# Shaping an antibody against an Escherichia coli protein

The target is a zonular occludens toxin domain-containing protein from Escherichia coli: MAVYWVTGKMRNGKGLFCSMVAKQFYRRGHRIAANYPLDTEKMDPASSHPVTVLPSRPRPEDFRALGRGCDENEKERFGALFLDEVGTWLNGTSSGREYLEYYKWFVQSGKLGWDVYIQVQDESA

The starting antibody Fv, numbered sequentially along each chain, is: VH: EVQLVESGGGLVKPGGSLKLSCAASGFTFSNYGFSWVRQSPEKRLEWVATIFPFKDFAYYPDSVKGRFTISRDNAKNTLYLQMSSLRSDDTAIYYCTREGFGGFYLGYWGQGTILTVSS VL: DIVVTQSPKFMSTSAGDRVSITCKARQDDYSYLNWYQQKPGQSPKLLIYRESTRYTGVPDRFTGSGSGTDFTLTISSVQSEDVADYFCQQFDLFKMTFGAGTKLELK

The predicted pose of the binder on its target:
Amino acid sequence: MAVYWVTGKMRNGKGLFCSMVAKQFYRRGHRIAANYPLDTEKMDPASSHPVTVLPSRPRPEDFRALGRGCDENEKERFGALFLDEVGTWLNGTSSGREYLEYYKWFVQSGKLGWDVYIQVQDESA
Amino acid sequence: EVQLVESGGGLVKPGGSLKLSCAASGFTFSNYGFSWVRQSPEKRLEWVATIFPFKDFAYYPDSVKGRFTISRDNAKNTLYLQMSSLRSDDTAIYYCTREGFGGFYLGYWGQGTILTVSS
Amino acid sequence: DIVVTQSPKFMSTSAGDRVSITCKARQDDYSYLNWYQQKPGQSPKLLIYRESTRYTGVPDRFTGSGSGTDFTLTISSVQSEDVADYFCQQFDLFKMTFGAGTKLELK
């Protein structure tokens, strides 16, 4: 389990990639979470299991409330977490301590059974 | 390709100051965290500074805290290490490193720049 | 505060031999252990991250293992290009502590 930086031009590359990854894991029954709405009918009209939608600007406590992405004994069934606009809410932190609370969760995310996809702008490539 | 190129090393007397630079290319600079790691003449590696992605919060070990300052200029794609109150045991090769995706390992290292602190 | 103990300090071996380098580090909820290779005259290069994951381009003969406090880098069949210094590193939240290094030579 890892944290992935998904780069590319905003509307054409990274959003399509994350939508494809979300669809693939949703169809396989993996736990899915995002800080933006997901259209489960487009992902798999035959499935009705829930996805978790975080606030668009999640707080550290929102991440802690997610819990585990999968059971510790079933790591192949990891959760997939999709995050957009990470720079916006990290830049909005008022203190190093607040920033570090986000960072602590990301460090632990793999041990908690999450694959994390962070969507970022590619401005220098 | 990712490139990190350090510069600004040289010979400085004890108590002096020096500013190192690291020019970065091949990636979106503001999306990543960076660290400085130094290697002594005895080949010991020591972490000396980290700056986080997106926000300029910085962290240091006690050995350099208060003497060294890490900073960056996102417009110039350049990382800096301002050093003051230099001592002979600050003599080392100073490497610029980019943190791995998620900030858990050092995947890219520059070639280093040499600082010598001597009378 | 954190001590990372690496052994052996020096190792002389023959091509084709299996070798192991050990690293003892503190167990922590926010830590990972990494391994680096440094060839003469070069910067360190990442070999293994998060205890056991090979970095891109690292040959299969390099294997990281261990958990808790005890970690091992194993080279299953040493090649001449593996002559280098090897360092373990504990990445503890934002703090980084390196082992003292192991020099690998061929006889």
């Amino acid at each position: 389990m890892a944290v992935y930086w998904v780069t590319g031009k905003m509307r054409n590359g990274k959003g399509l990639f994350c939508s494809m990854v979300a669809k693939q894991f949703y169809r396989r029954g993996h736990r899915i979470a995002a800080n933006y709405p997901l259209d489960t009918e487009k992902m798999d009209p035959a499935s009705s299991h829930p996805v978790t939608v975080l606030p668009s600007r999640p707080r550290p406590e929102d991440f802690r409330a997610l819990g585990r992405g999968c059971d510790e004994n079933e790591k192949e069934r990891f959760g997939a977490l999709f995050l957009d606009e990470v720079g916006t809410w990290l830049n909005g932190t008022s203190s190093g301590r607040e920033y570090l609370e986000y960072y602590k969760w990301f460090v632990q995310s793999g041990k908690l059974g999450w694959d994390v996809y962070i969507q970022v702008q590619d401005e220098s490539a | 390709e990712v490139q990190l190129v350090e510069s600004g090393g040289g010979l400085v007397k004890p108590g002096g100051s020096l500013k190192l630079s690291c020019a970065a290319s091949g990636f979106t600079f503001s999306n990543y965290g960076f660290s400085w790691v130094r290697q002594s003449p005895e080949k010991r590696l020591e972490w000396v500074a980290t700056i986080f992605p997106f926000k300029d919060f910085a962290y240091y070990p006690d050995s350099v805290k208060g003497r060294f300052t890490i900073s960056r200029d996102n417009a110039k794609n350049t990382l800096y290490l301002q050093m003051s109150s230099l001592r002979s045991d600050d003599t080392a090769i100073y490497y610029c490193t980019r943190e791995g995706f998620g900030g858990f390992y050092l995947g890219y290292w520059g070639q280093g720049t040499i600082l010598t602190v001597s009378s | 505060d954190i001590v990372v103990t690496q052994s052996p300090k020096f190792m002389s071996t023959s091509a084709g031999d299996r070798v192991s380098i050990t690293c003892k580090a503190r167990q922590d909820d926010y830590s990972y252990l990494n391994w680096y290779q440094q060839k003469p005259g070069q910067s360190p290069k990442l070999l293994i991250y998060r205890e056991s994951t090979r970095y891109t381009g690292v040959p299969d003969r390099f294997t990281g293992s261990g958990s808790g406090t005890d970690f091992t880098l194993t080279i299953s069949s040493v090649q001449s290009e593996d002559v280098a210094d090897y360092f373990c590193q504990q990445f503890d939240l934002f703090k980084m502590t390196f082992g003292a290094g192991t020099k690998l030579e061929l006889k």

The site spans the target's helices at V86–N91 and G96–S109, strand residues W5 and V120, and loops around T93 and D122. Its many aromatic and aliphatic side chains offer nonpolar surface, while the loops offer hydrogen bonds. All structures and binding effects here come from prediction, not from experiment.

Each step edits the parent sequence, meaning the best design so far.

## The target's strands and central helices

What follows from heavy-chain N to L at position 31 and D to G at position 56, with light-chain D to E at position 29?

Predicted binding is about the same, and the parent sequence stays. Heavy-chain L31 trades a hydrogen bond to the target's Q121 backbone for packing against W5, still touching V120. Light-chain E29 bonds to target Q108 instead of K111. Heavy-chain position 56 has no steady contact either way.

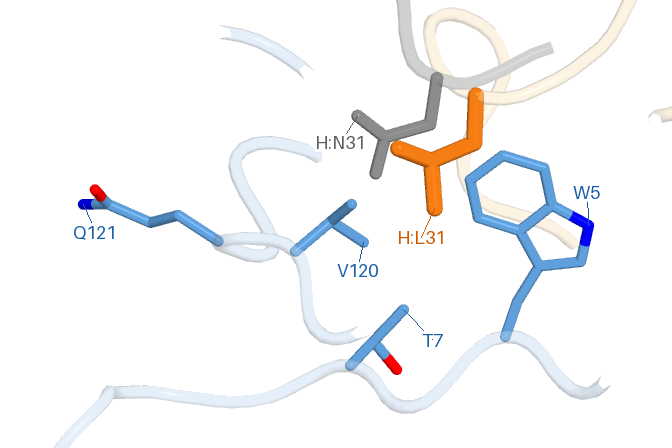
Heavy-chain N to L at position 31 beside target W5, T7, V120 and Q121, with the old side chain gray, the new orange and the target blue. Here and below, any dashes link polar atoms that lie close in one sampled model; the text counts only contacts that most of the models share.

What about heavy-chain N to L at position 31 with F to L at position 52?

The predicted loss is large, and both edits are dropped. Heavy-chain F52 lies against target Y99 and L100 in the parent sequence, but the variant has no reliable placement, so contacts cannot explain the result.

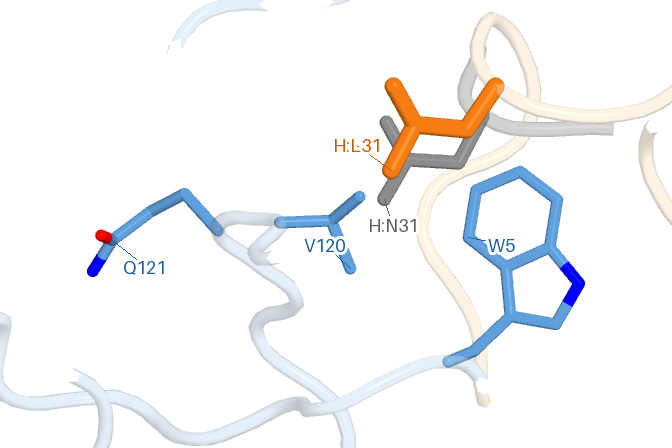
Heavy-chain N to L at position 31 near target W5, V120 and Q121.

How does heavy-chain N to L at position 31 fare with K to G at position 55?

Predicted affinity decreases sharply, so neither is kept. Heavy-chain K55 bonds to the target backbone at N91 and T93 and rests against Y99. Losing that long side chain plausibly matters, though no dependable complex emerges to confirm it.

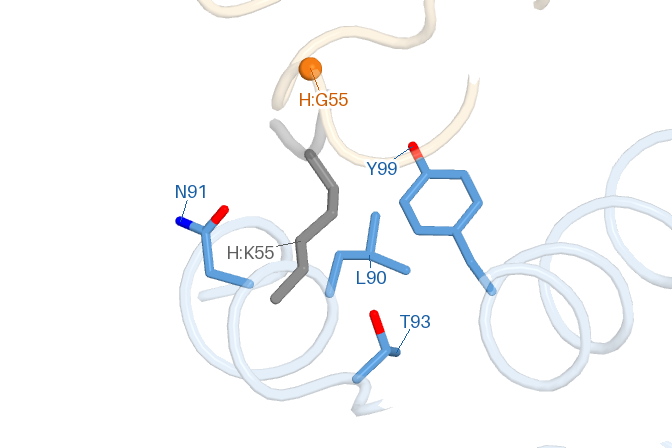
Heavy-chain K to G at position 55, overlaid on the earlier pose, near target L90, N91, T93 and Y99.

What comes of heavy-chain F to L at position 52 and G to S at position 100, plus light-chain D to E at position 29?

The predicted gain is large, and this becomes the parent sequence. Heavy-chain S100 reaches target W5, where glycine had no steady contact. Heavy-chain L52 keeps target Y99 but releases L100, while light-chain F94 gains target Y99 and Y103. The backbone bond at light-chain position 29 moves from target K111 to Q108. Repacking around the tyrosines may help, but no edit earns sole credit.

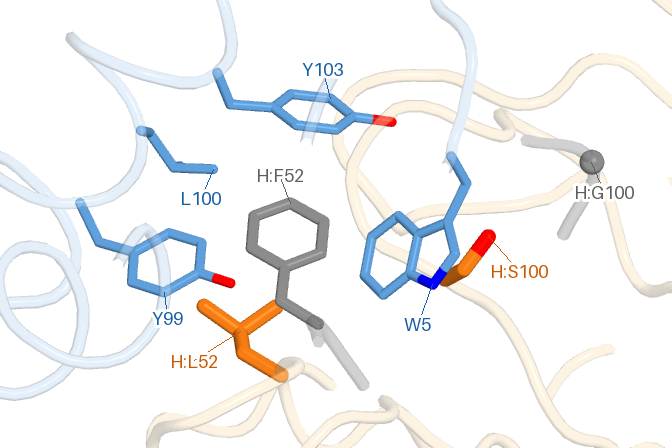
Heavy-chain F to L at position 52 and G to S at position 100, with target W5, Y99, L100 and Y103.

## The target's T93 loop and neighboring helices

What do heavy-chain F to Y at position 57 and Y to W at position 59 do?

They are predicted to impair binding greatly and are discarded. Heavy-chain Y57 keeps its packing and adds a bond to the target's S95 backbone, but heavy-chain W59 loses target L100. The larger ring may fit poorly there.

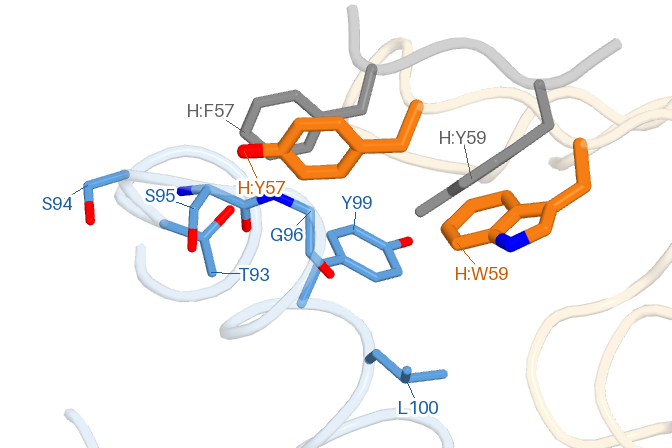
Heavy-chain F to Y at position 57 and Y to W at position 59, along target T93–G96, Y99 and L100.

What happens with heavy-chain L to T at position 52 and K to R at position 55, plus light-chain Y to I at position 30?

Predicted binding is much weaker, and the parent sequence stands. Heavy-chain T52 still touches target Y99, and heavy-chain R55 preserves lysine's contacts while adding a bond to target T93. Light-chain I30, however, loses target K104 and V107, suggesting that tyrosine's broad ring matters.

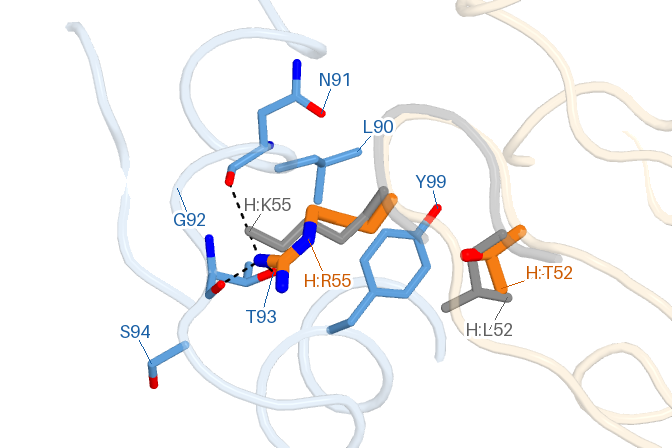
Heavy-chain K to R at position 55 and L to T at position 52, near target L90–S94 and Y99.

What is the effect of heavy-chain G to M at position 26 and L to Y at position 52?

The predicted effect is strongly negative, so both are dropped. Heavy-chain G26 only grazes target S124, and heavy-chain L52 meets target Y99. Both replacements add bulk, but the variant's position is too uncertain to identify a cause.

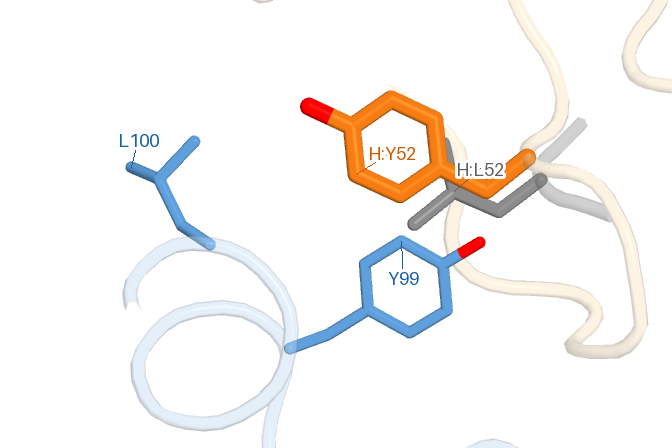
Heavy-chain L to Y at position 52 beside target Y99 and L100.

What follows from heavy-chain N to L at position 31 and A to T at position 58, with light-chain F to V at position 94?

Predicted affinity increases, and all three enter the parent sequence. Heavy-chain L31 swaps the bond to target Q121 for packing on V120 and D122, while heavy-chain T58 makes no steady contact. Light-chain V94 retains only target Y103, which heavy-chain L52 now also reaches. Leucine plausibly suits the nonpolar target V120, but earlier steps containing it brought no predicted gain, so context seems important.

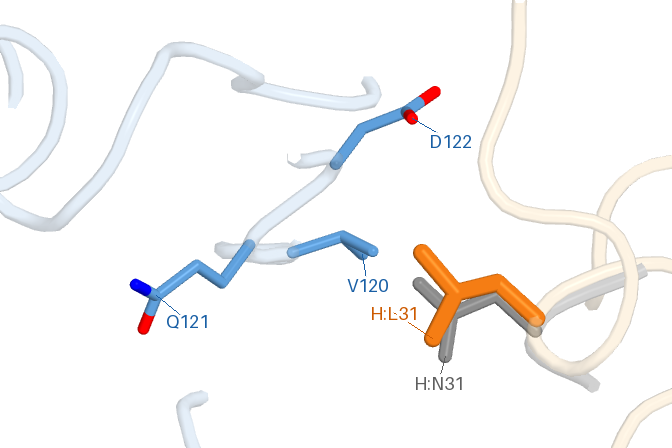
Heavy-chain N to L at position 31 beside target V120, Q121 and D122.

How do heavy-chain L to N at position 52 and Y to S at position 59 fare with light-chain L to P at position 93?

A large predicted loss rules them out, and no credible pose forms. The original residues cover target Y99 and Y103, L100, and Y103, K104 and V107, respectively. Small polar groups and a rigid proline probably cover this largely nonpolar face poorly.

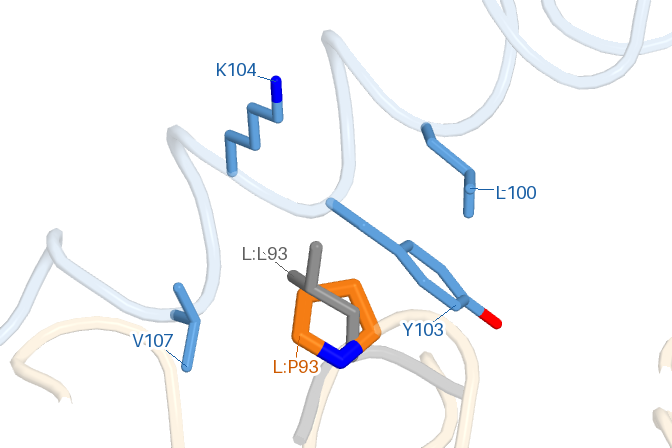
Light-chain L to P at position 93, overlaid on the earlier pose, near target L100, Y103, K104 and V107.

## The target's L90 and D122 regions

What about heavy-chain T to S at position 28, F to L at position 54 and K to Y at position 55?

Predicted binding is far weaker, and none is retained. The original residues engage target D122 and E123, G87 and L90, and the N91–T93 backbone, respectively. Tyrosine lacks lysine's flexible, charged tip, but without a trustworthy pose that explanation remains tentative.

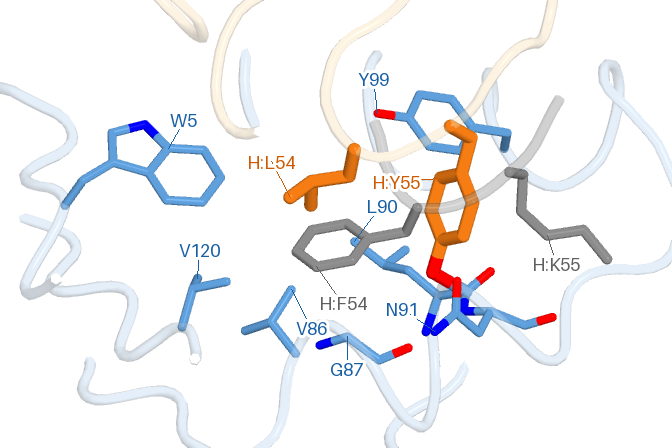
Heavy-chain K to Y at position 55 and F to L at position 54, near target W5, V86, G87, L90, N91, Y99 and V120.

What comes of heavy-chain F to W at position 27, L to I at position 31 and F to L at position 54?

Predicted affinity decreases, leaving the parent sequence unchanged. Heavy-chain W27 remains peripheral, I31 exchanges target D122 for W5, and L54 adds target V86. Heavy-chain F101 loses its backbone bond to target W5, which may outweigh the added packing.

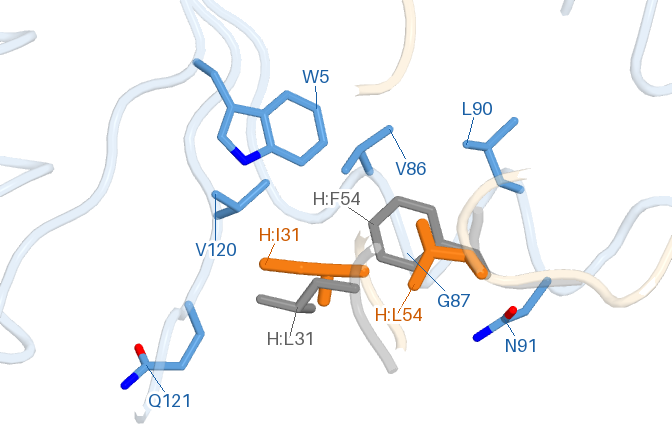
Heavy-chain F to L at position 54 and L to I at position 31, near target W5, V86, G87, L90, N91, V120 and Q121.

## The heavy-chain CDR-H3 loop and its surroundings

What do heavy-chain S to R at position 100 and light-chain Y to A at position 32 do?

They are predicted to improve binding and join the parent sequence. Heavy-chain R100 packs against target W5, as serine did, and arginine can pair favorably with aromatic rings. Light-chain A32 gives up a bond to the target's V107 backbone, while light-chain R50 gains one to the target's F106 backbone. Removing the ring may make room, though neither edit is tested alone.

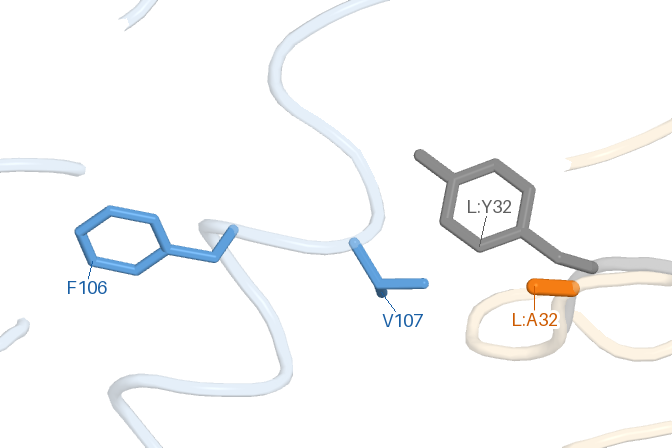
Light-chain Y to A at position 32 beside target F106 and V107.

What happens with heavy-chain L to V at position 31, Y to R at position 32 and G to M at position 102?

The predicted effect is strongly negative, and the edits are discarded. Heavy-chain M102 packs against target Y102, Y103 and F106, but heavy-chain V31 and R32 both lose target D122. Heavy-chain K55 and F57 also shed contacts, so the new bulk may shift the interface.

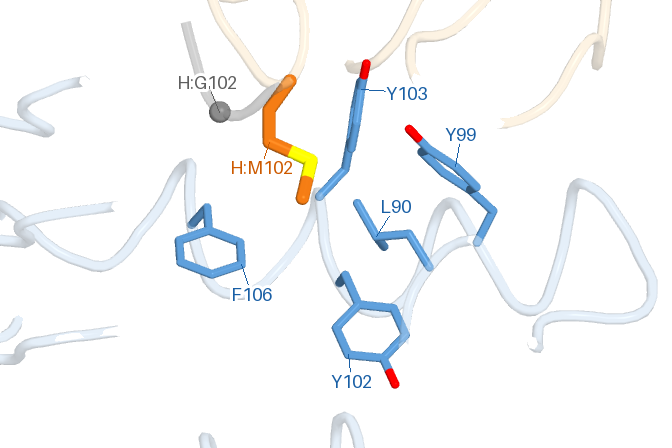
Heavy-chain G to M at position 102 among target L90, Y99, Y102, Y103 and F106.

How do heavy-chain R to G at position 100 and F to G at position 104 fare?

Predicted affinity falls steeply, so both are dropped. The first loses target W5, and the second loses target Y103, F106 and V107. Bonds to target D122 also disappear. Two glycines probably leave nonpolar surface uncovered and loosen the loop.

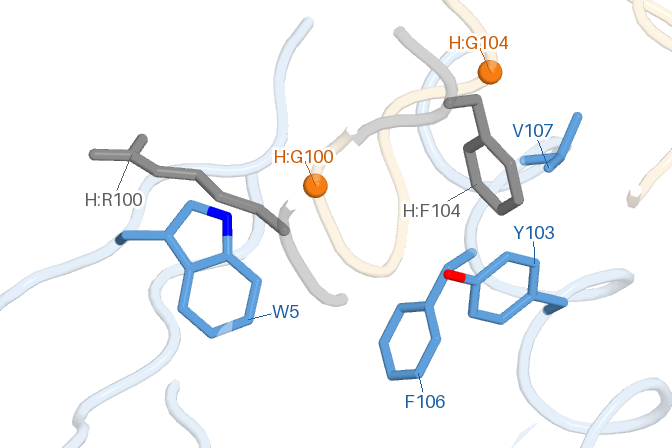
Heavy-chain F to G at position 104 and R to G at position 100, near target W5, Y103, F106 and V107.

What follows from heavy-chain R to D at position 100 and F to L at position 101, with light-chain Y to D at position 30?

The predicted loss is large, with no convincing pose, and the parent sequence stays. Heavy-chain F101 fills a pocket including target V86, L90, Y99, Y103 and F106. Leucine may underfill it, while the aspartates would put charge near target W5 and V107.

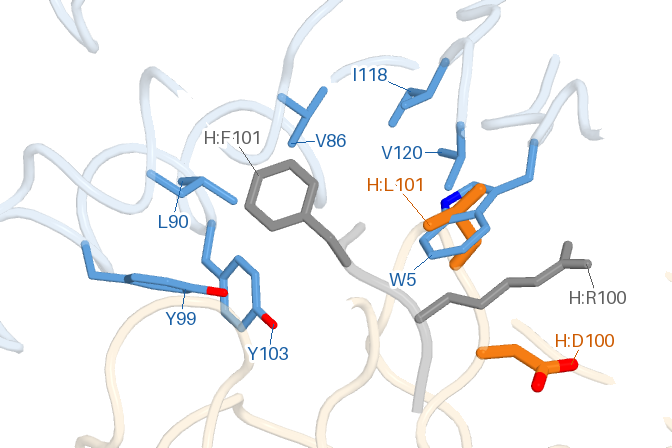
Heavy-chain F to L at position 101 and R to D at position 100, overlaid on the earlier pose, near target W5, V86, L90, Y99, Y103, I118 and V120.

What about heavy-chain F to L at position 27, Y to A at position 32 and F to H at position 57?

Predicted binding is much weaker, and none is kept. Heavy-chain L27 stays marginal, while H57 gains a bond to the target's S95 backbone but loses T93 and S94. Heavy-chain A32 loses target W5 and D122, and heavy-chain T28 also releases D122, suggesting that the tyrosine helps secure this edge.

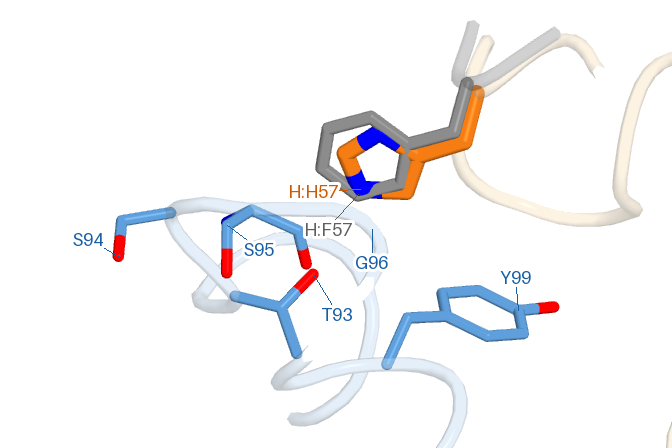
Heavy-chain F to H at position 57 beside target T93–G96 and Y99.

## What the target wants

The best design, with far stronger predicted binding than the start, is: VH: EVQLVESGGGLVKPGGSLKLSCAASGFTFSLYGFSWVRQSPEKRLEWVATILPFKDFTYYPDSVKGRFTISRDNAKNTLYLQMSSLRSDDTAIYYCTRERFGGFYLGYWGQGTILTVSS VL: DIVVTQSPKFMSTSAGDRVSITCKARQDEYSALNWYQQKPGQSPKLLIYRESTRYTGVPDRFTGSGSGTDFTLTISSVQSEDVADYFCQQFDLVKMTFGAGTKLELK

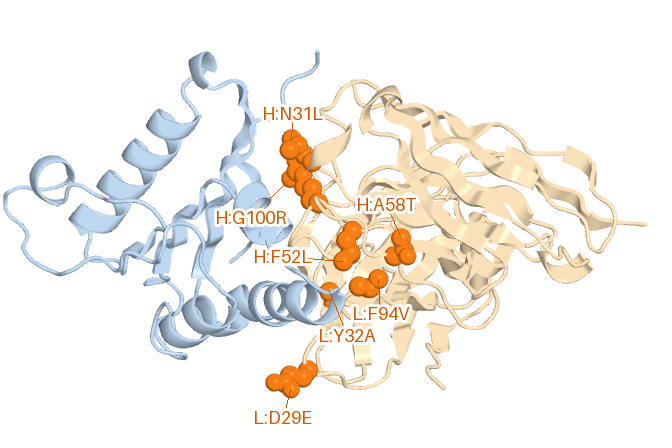
The final complex, with the target pale blue, the binder pale orange and side chains that differ from the start as orange spheres.

The predictions favor nonpolar coverage of the target's helices: aromatic heavy-chain F54, F57, Y59, F101 and F104 and light-chain Y30, alongside aliphatic heavy-chain L52 and light-chain L93 and V94. Heavy-chain L31 covers target V120, and heavy-chain R100 meets target W5, while a small residue at light-chain position 32 is accommodated.

They also favor hydrogen bonds at the edges, from heavy-chain T28 and Y32 to target D122 and from heavy-chain K55 to the target's N91–T93 backbone. They disfavor stripping central side chains, placing acids against nonpolar patches, or trading established packing for an extra hydrogen bond. Because edits come in groups, each single-position preference remains an inference.